Engineer: The site on this target, acylphosphatase from Dolosicoccus paucivorans, features a strand tryptophan beside a helix. The binder is a nanobody, numbered sequentially.

Target: MEDKGGRKLTTYHVIFKGHVQGVGFRAHVKSCCDLFNVPGTVRNKTNLDVEAYFQTNGKTFQALIDRIQRTAHRFVKINAIDWEIVNDETNYTTFKIIH

Starting binder: QVQLVESGGGLVQAGGSLRLSCAASGRTRSIFNIGWFRQAQGKEREFVATINYVFEETYYTNSVKGRFTISRDDATNTVYLQMNSLKPEDTAIYYCAARVYLGGLSYSPPENYGYWGQGTQVTVSS

Folding the sequences together gives this model.
């Protein structure tokens, strides 16, 4: 209807495309997630993309993505960000860099 | 790259209804916002309605509140504008437009839409 008292937790599946491997980007993503208290994972893909899962609410997700882009090191080049909501019943408790 | 195609325009009598469709293709997973705009002959393009994909909020210009409804179908990558109680003043070319997350730009003003459709004509006769 209108205002909700509590915020829904959602799993966002995100692909960062560009020059995003080998430039400290996964550590940057983790740092941003730790600042926002957003659990999930980030990993390098073999196609040179970076894949992340963020478990949070929509307003925090939008703010998180903005901060990741705005504060990335200048050698990081993000050419595209693809995102979708996924049915993920994993109970993420922390944010981890995985393989 | 995102491509948008509007459909559903036409001629309708005042008081009638039309449903416009905006079908998105290409890199649709980058889209976080779709808006409808309109341009009457001799006038500037004006904002009509928008939907945010991340938290499903909608916003309407005052002249259409209560008459128009924007909605989204994720399965078909299509956004709809249901237009009820149409008035001759609603006569215009209607455009859909998209905002996407792009590298180097994480935040844009609500009015800054990067991709546009070709438009569909709506004509409301008295």
């Amino acid at each position: 209807m209108e205002d909700k008292g509590g915020r829904k937790l959602t799993t966002y599946h995100v692909i960062f495309k560009g020059h995003v491997q080998g430039v400290g980007f996964r550590a940057h993503v983790k740092s941003c997630c730790d600042l926002f208290n957003v659990p999930g994972t980030v990993r390098n893909k073999t196609n040179l993309d970076v894949e992340a899962y963020f478990q949070t609410n929509g307003k925090t997700f939008q703010a998180l993505i903005d901060r990741i882009q705005r504060t990335a090191h200048r050698f990081v080049k993000i050419n595209a960000i693809d995102w979708e909501i996924v049915n993920d019943e994993t109970n993420y408790t922390t944010f981890k860099i995985i393989h | 790259q995102v491509q948008l195609v509007e459909s559903g325009g036409g001629l309708v009598q005042a008081g009638g209804s039309l449903r416009l469709s905006c079908a998105a293709s290409g890199r649709t997973r980058s889209i976080f916002n779709i808006g409808w705009f309109r341009q009457a002959q001799g006038k500037e393009r004006e904002f009509v309605a928008t939907i945010n994909y991340v938290f499903e909020e909608t916003y309407y210009t005052n002249s259409v509140k209560g008459r128009f409804t924007i909605s989204r179908d994720d399965a078909t990558n299509t956004v709809y504008l249901q237009m009820n109680s149409l008035k001759p003043e609603d006569t215009a070319i209607y455009y859909c437009a998209a905002r996407v997350y792009l590298g180097g730009l994480s935040y844009s003003p609500p009015e800054n839409y990067g991709y546009w459709g070709q438009g569909t004509q709506v004509t409301v006769s008295s």

How do they meet?

Analyst: All structures and outcomes here are computed predictions, untested by experiment. The binder's Y53, V54 and Y101 pack on target W83. In CDR1, R27 and R29 form salt bridges with target D82 and E84, while CDR2's F55 rests on the target helix.

Engineer: What does Y101L, in CDR3, do to binding?

Analyst: Predicted binding holds steady, so the start remains the running best. Tyrosine packs on target I65, I81 and W83. Leucine trades I65 for F61 and adds a backbone hydrogen bond to Q69, while binder E57 loses its salt bridge to K59. The aromatic ring seems dispensable.

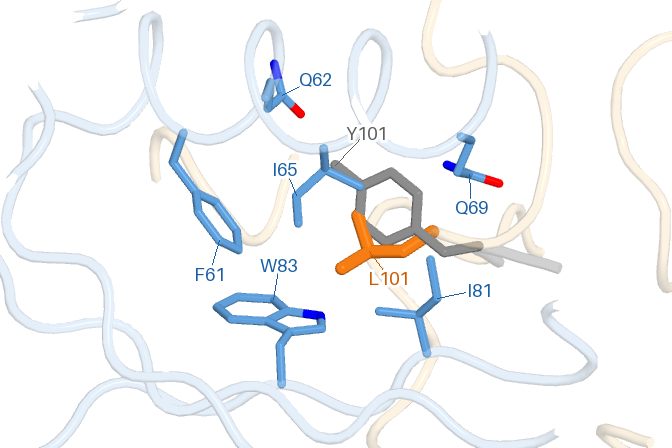
Y101L near target F61, I65, I81 and W83, with the old side chain gray, the new orange and target residues blue. The close-ups each come from a single predicted structure, whose polar contacts are dashed; the text follows the consensus of the predictions, so the two can differ.

Engineer: Suppose R29E+S30D+Y101S were present. Would this become a poorer binder?

Analyst: Yes, a poorer one is predicted, with no reliable pose. Acids replace the binder's partners for target E84 and D82, plausibly causing repulsion, and serine removes hydrophobic bulk. Their effects cannot be separated.

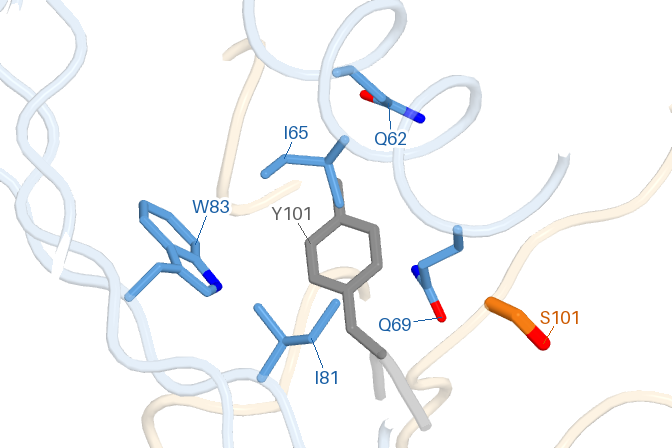
Y101S laid onto the earlier pose, near target I65, I81 and W83.

Engineer: Could R29E+I31T+F55M give a tighter hold?

Analyst: No, the modelled hold is looser and the placement uncertain. Binder I31 originally bonds to target W83 through its backbone, and F55 packs on K59 and Q62. Reversing R29's charge beside E84 is a suspect, though not isolated.

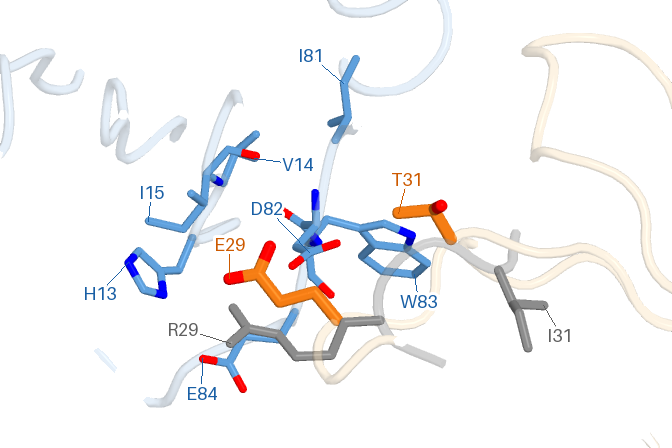
R29E and I31T laid onto the earlier pose, near target D82, W83 and E84.

Engineer: Verdict on S30D+S106D?

Analyst: Detrimental, by prediction, and no clear pose emerges. S106 in CDR3 has no stable contact to lose, whereas S30 hydrogen-bonds to target D82. Aspartate there would probably put like charges together.

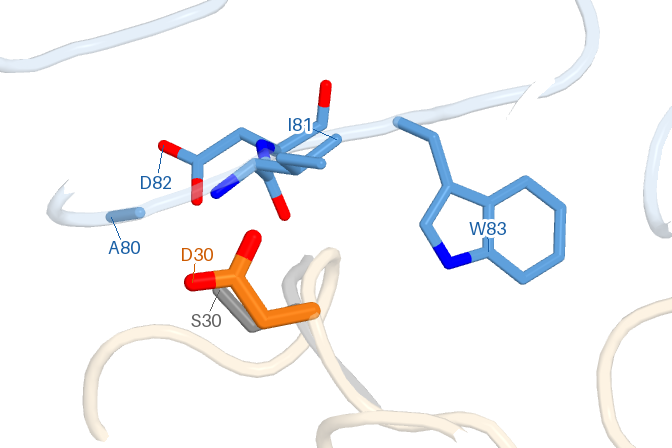
S30D laid onto the earlier pose, near target D82 and W83.

Engineer: Could S30N weaken the interaction?

Analyst: Yes, it likely does, leaving the pose unresolved. Asparagine is neutral, so repulsion cannot explain this. Serine's small hydroxyl may reach target D82 in a way the larger amide cannot.

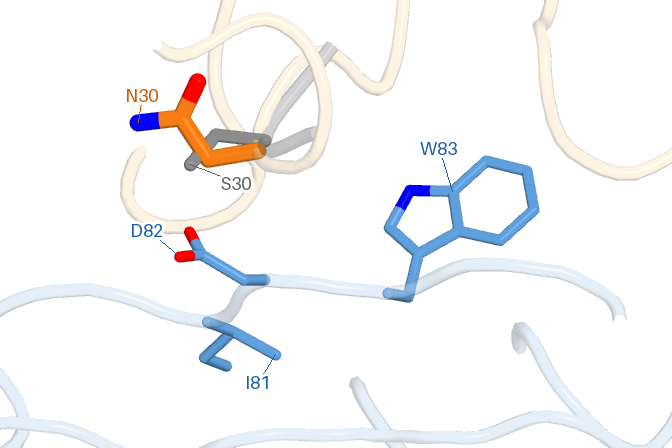
S30N near target I81, D82 and W83.

Engineer: What does S30I do to binding?

Analyst: It weakens predicted binding, again without a trustworthy pose. Isoleucine is bulkier and cannot hydrogen-bond to target D82 through its side chain. Acid, amide and hydrocarbon all fare poorly, suggesting this spot needs something small and polar.

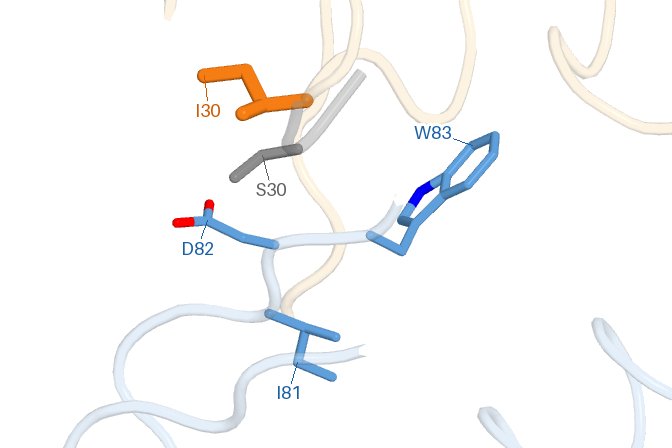
S30I near target I81, D82 and W83.

Engineer: Suppose Y101T+G103I were present. Would this become a poorer binder?

Analyst: No, a better one is predicted, and it becomes the running best. Threonine gives up tyrosine's packing and only grazes target Q69, but I103 packs on Q69 where glycine had no lasting contact. Binder F32 now reaches I65 and I81, and L102 reaches Q62, although R29 loses a hydrogen bond to W83. Removing the ring may let neighbours settle in, but the substitutions share the credit.

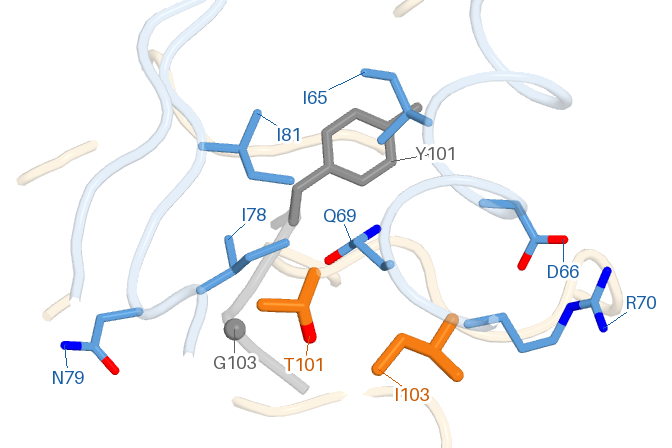
Y101T and G103I near target I65, Q69, R70 and I81.

Engineer: Could F55I give a tighter hold?

Analyst: Yes, a much tighter predicted hold, so it is carried forward. Isoleucine keeps phenylalanine's packing on target G58 and K59 but drops Q62. The binder's E57 salt bridge to K59 and L102 backbone bond to Q69 also disappear. These losses don't explain the gain; perhaps a compact side chain fits the helix better.

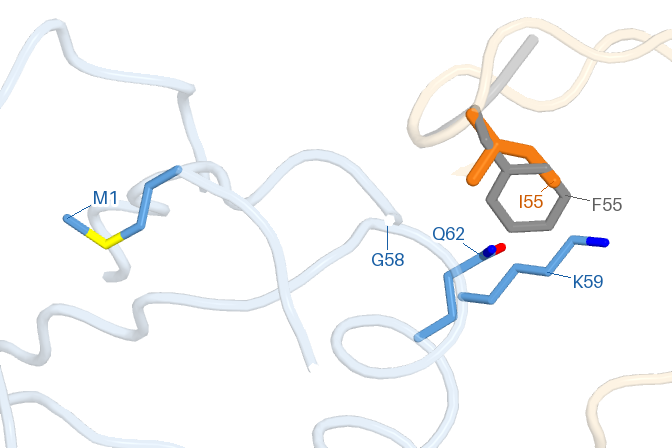
F55I near target G58, K59 and Q62.

Engineer: Verdict on N112D?

Analyst: Strongly detrimental in the prediction, although neither side chain at this CDR3 position steadily touches the target. Binder R29 gains contacts with W83 and E84, but V54 leaves Y12, I103 leaves Q69 and L105 leaves D66. The new charge may disturb the loop's shape.

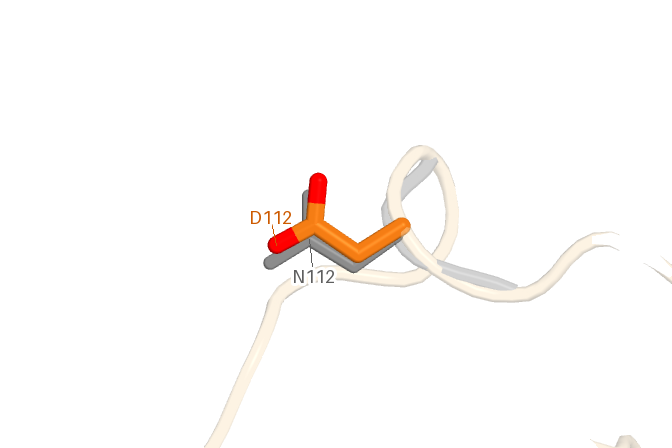
N112D with the old binder laid onto the new pose, and no target residue close enough to draw.

Engineer: Could S30V+I55N+T101N weaken the interaction?

Analyst: Yes, it likely weakens it greatly, and no dependable pose remains. In the running best, S30 only brushes target I81, D82 and W83, I55 packs on G58 and K59, and T101 grazes Q69. Valine fits the earlier trouble at position 30, but either asparagine could contribute.

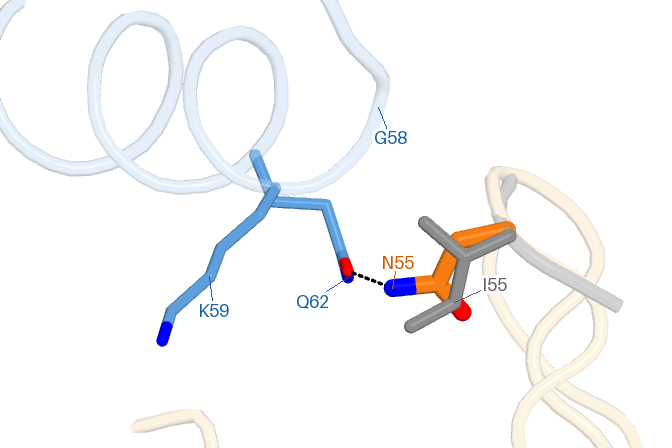
I55N near target G58, K59 and Q62.

Engineer: What does Y53F do to binding?

Analyst: Nothing notable is predicted, and the running best stays. Both rings pack on target W83, so this CDR2 hydroxyl appears unnecessary.

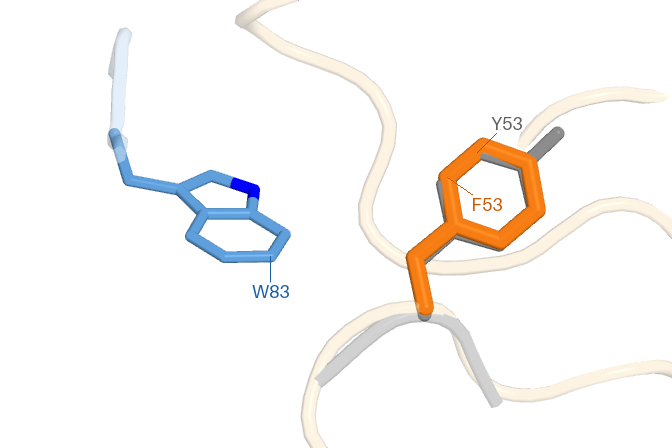
Y53F beside target W83.

Engineer: Suppose R27I+R29S+I31N were present. Would this become a poorer binder?

Analyst: Yes, a far poorer one is predicted, with no settled pose. The arginines bridging to target D82 and E84 are gone, and I31, whose backbone bonds to W83, turns polar. Lost charge pairing is a plausible cause, though unproven.

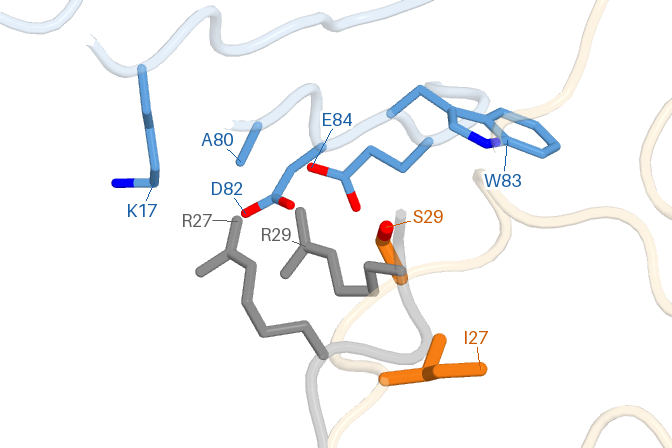
R27I and R29S laid onto the earlier pose, near target K17, D82 and E84.

Engineer: Could Y53L+I55E+T101P give a tighter hold?

Analyst: No, the modelled hold stays similar, and the set is not kept. L53 still packs on target W83. E55 keeps the packing on G58 and K59 and hydrogen-bonds to K59's backbone. Unlike threonine, P101 packs on I65 and I81 and makes a backbone bond to Q69. Binder F32 gains F61 and Q62 while L102 loses Q62 and I65, so gains and losses may cancel.

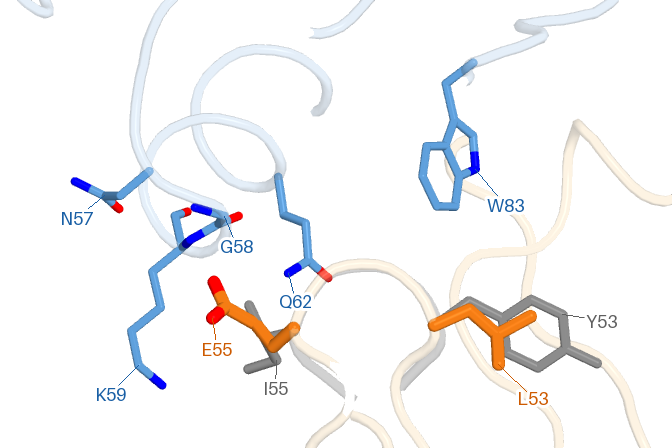
I55E and Y53L near target G58, K59 and W83.

Engineer: Verdict on N33A+S106D+Y107F?

Analyst: Beneficial, as computed, making a new running best. Positions 33 and 106 have no stable target contact before or after, and F107 only newly skims Q62. Binder L102 regains its backbone bond to Q69 and I103 reaches R70, while V54 leaves Y12. The effect may come through loop positioning. S106D's presence also points toward S30D as the earlier pair's problem.

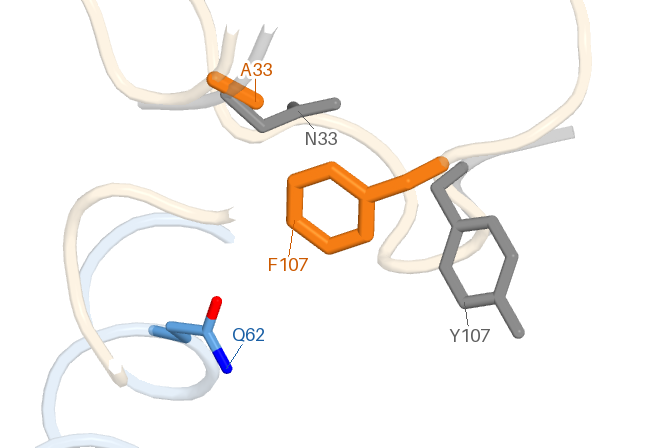
Y107F and N33A with target Q62.

Engineer: Could L102H weaken the interaction?

Analyst: Yes, it likely weakens it. Leucine packs on target Q62 and I65, with its backbone bonded to Q69. Histidine merely brushes D66 and Q69, and binder L105 loses Q62. A flat, polar ring seems to suit this stretch of helix less well.

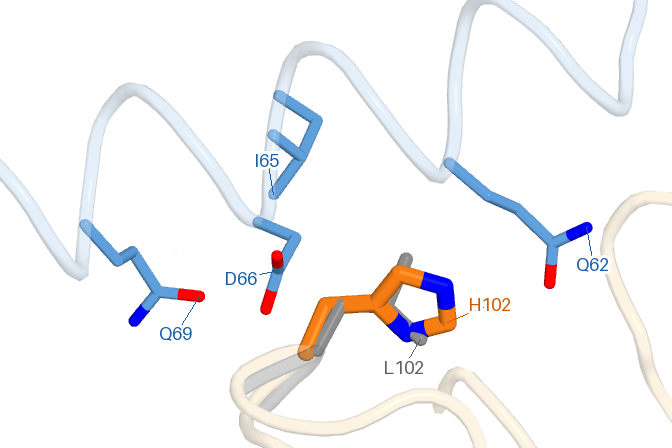
L102H near target Q62, I65, D66 and Q69.

Engineer: What does N52L+L105F+F107N do to binding?

Analyst: It weakens predicted binding. Leucine cannot keep N52's hydrogen bond to target Q62, F105 swaps Q62 for A63 while keeping D66, and N107 loses its light touch on Q62. Binder I103 also leaves R70. R29 regains a bond to W83 and V54 returns to Y12, but that apparently cannot offset the shared retreat from Q62.

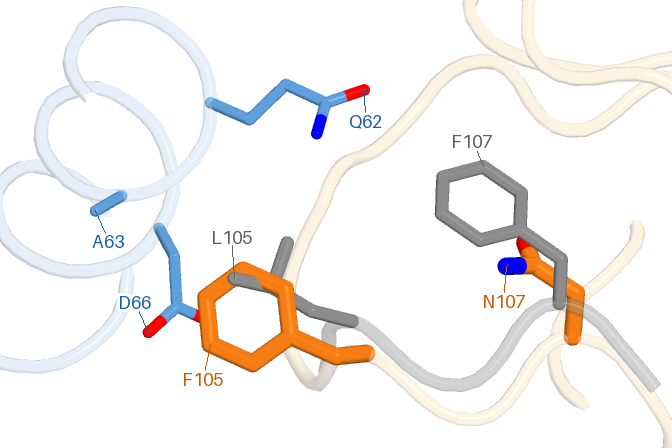
L105F and F107N near target Q62, A63 and D66.

Engineer: Which design is best overall?

Analyst: The one carrying N33A+F55I+Y101T+G103I+S106D+Y107F, predicted to bind far better than the start, with a confidently modelled interface.

Final binder: QVQLVESGGGLVQAGGSLRLSCAASGRTRSIFAIGWFRQAQGKEREFVATINYVIEETYYTNSVKGRFTISRDDATNTVYLQMNSLKPEDTAIYYCAARVTLIGLDFSPPENYGYWGQGTQVTVSS

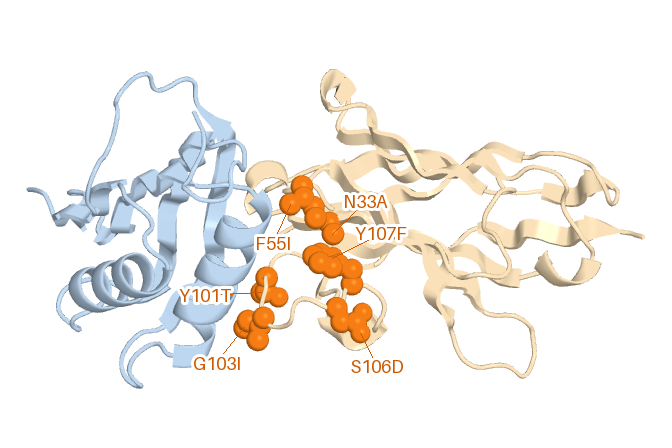
The final complex, target pale blue and binder pale orange, with side chains that differ from the start as orange spheres.

Engineer: What does this target want from a binder?

Analyst: Along the target strand, the predictions favor binder arginines at 27 and 29 facing D82 and E84, serine at 30, and backbone bonds from 29 and 31 to W83. That tryptophan takes hydrophobic cover from F32, V54 and position 53, where tyrosine and phenylalanine do about equally well.

Along the target helix, they favor isoleucine over phenylalanine at binder position 55, N52 hydrogen-bonding to Q62, and aliphatic L102, I103 and L105 spread from Q62 to R70. Position 101 needs no aromatic ring.

They disfavor larger residues at 30, histidine at 102 and aspartate at 112, even though that position makes no steady contact. On the evidence of combined substitutions only, they also argue against acids facing the acidic strand, removing CDR1's arginines and loosening the contacts around target Q62.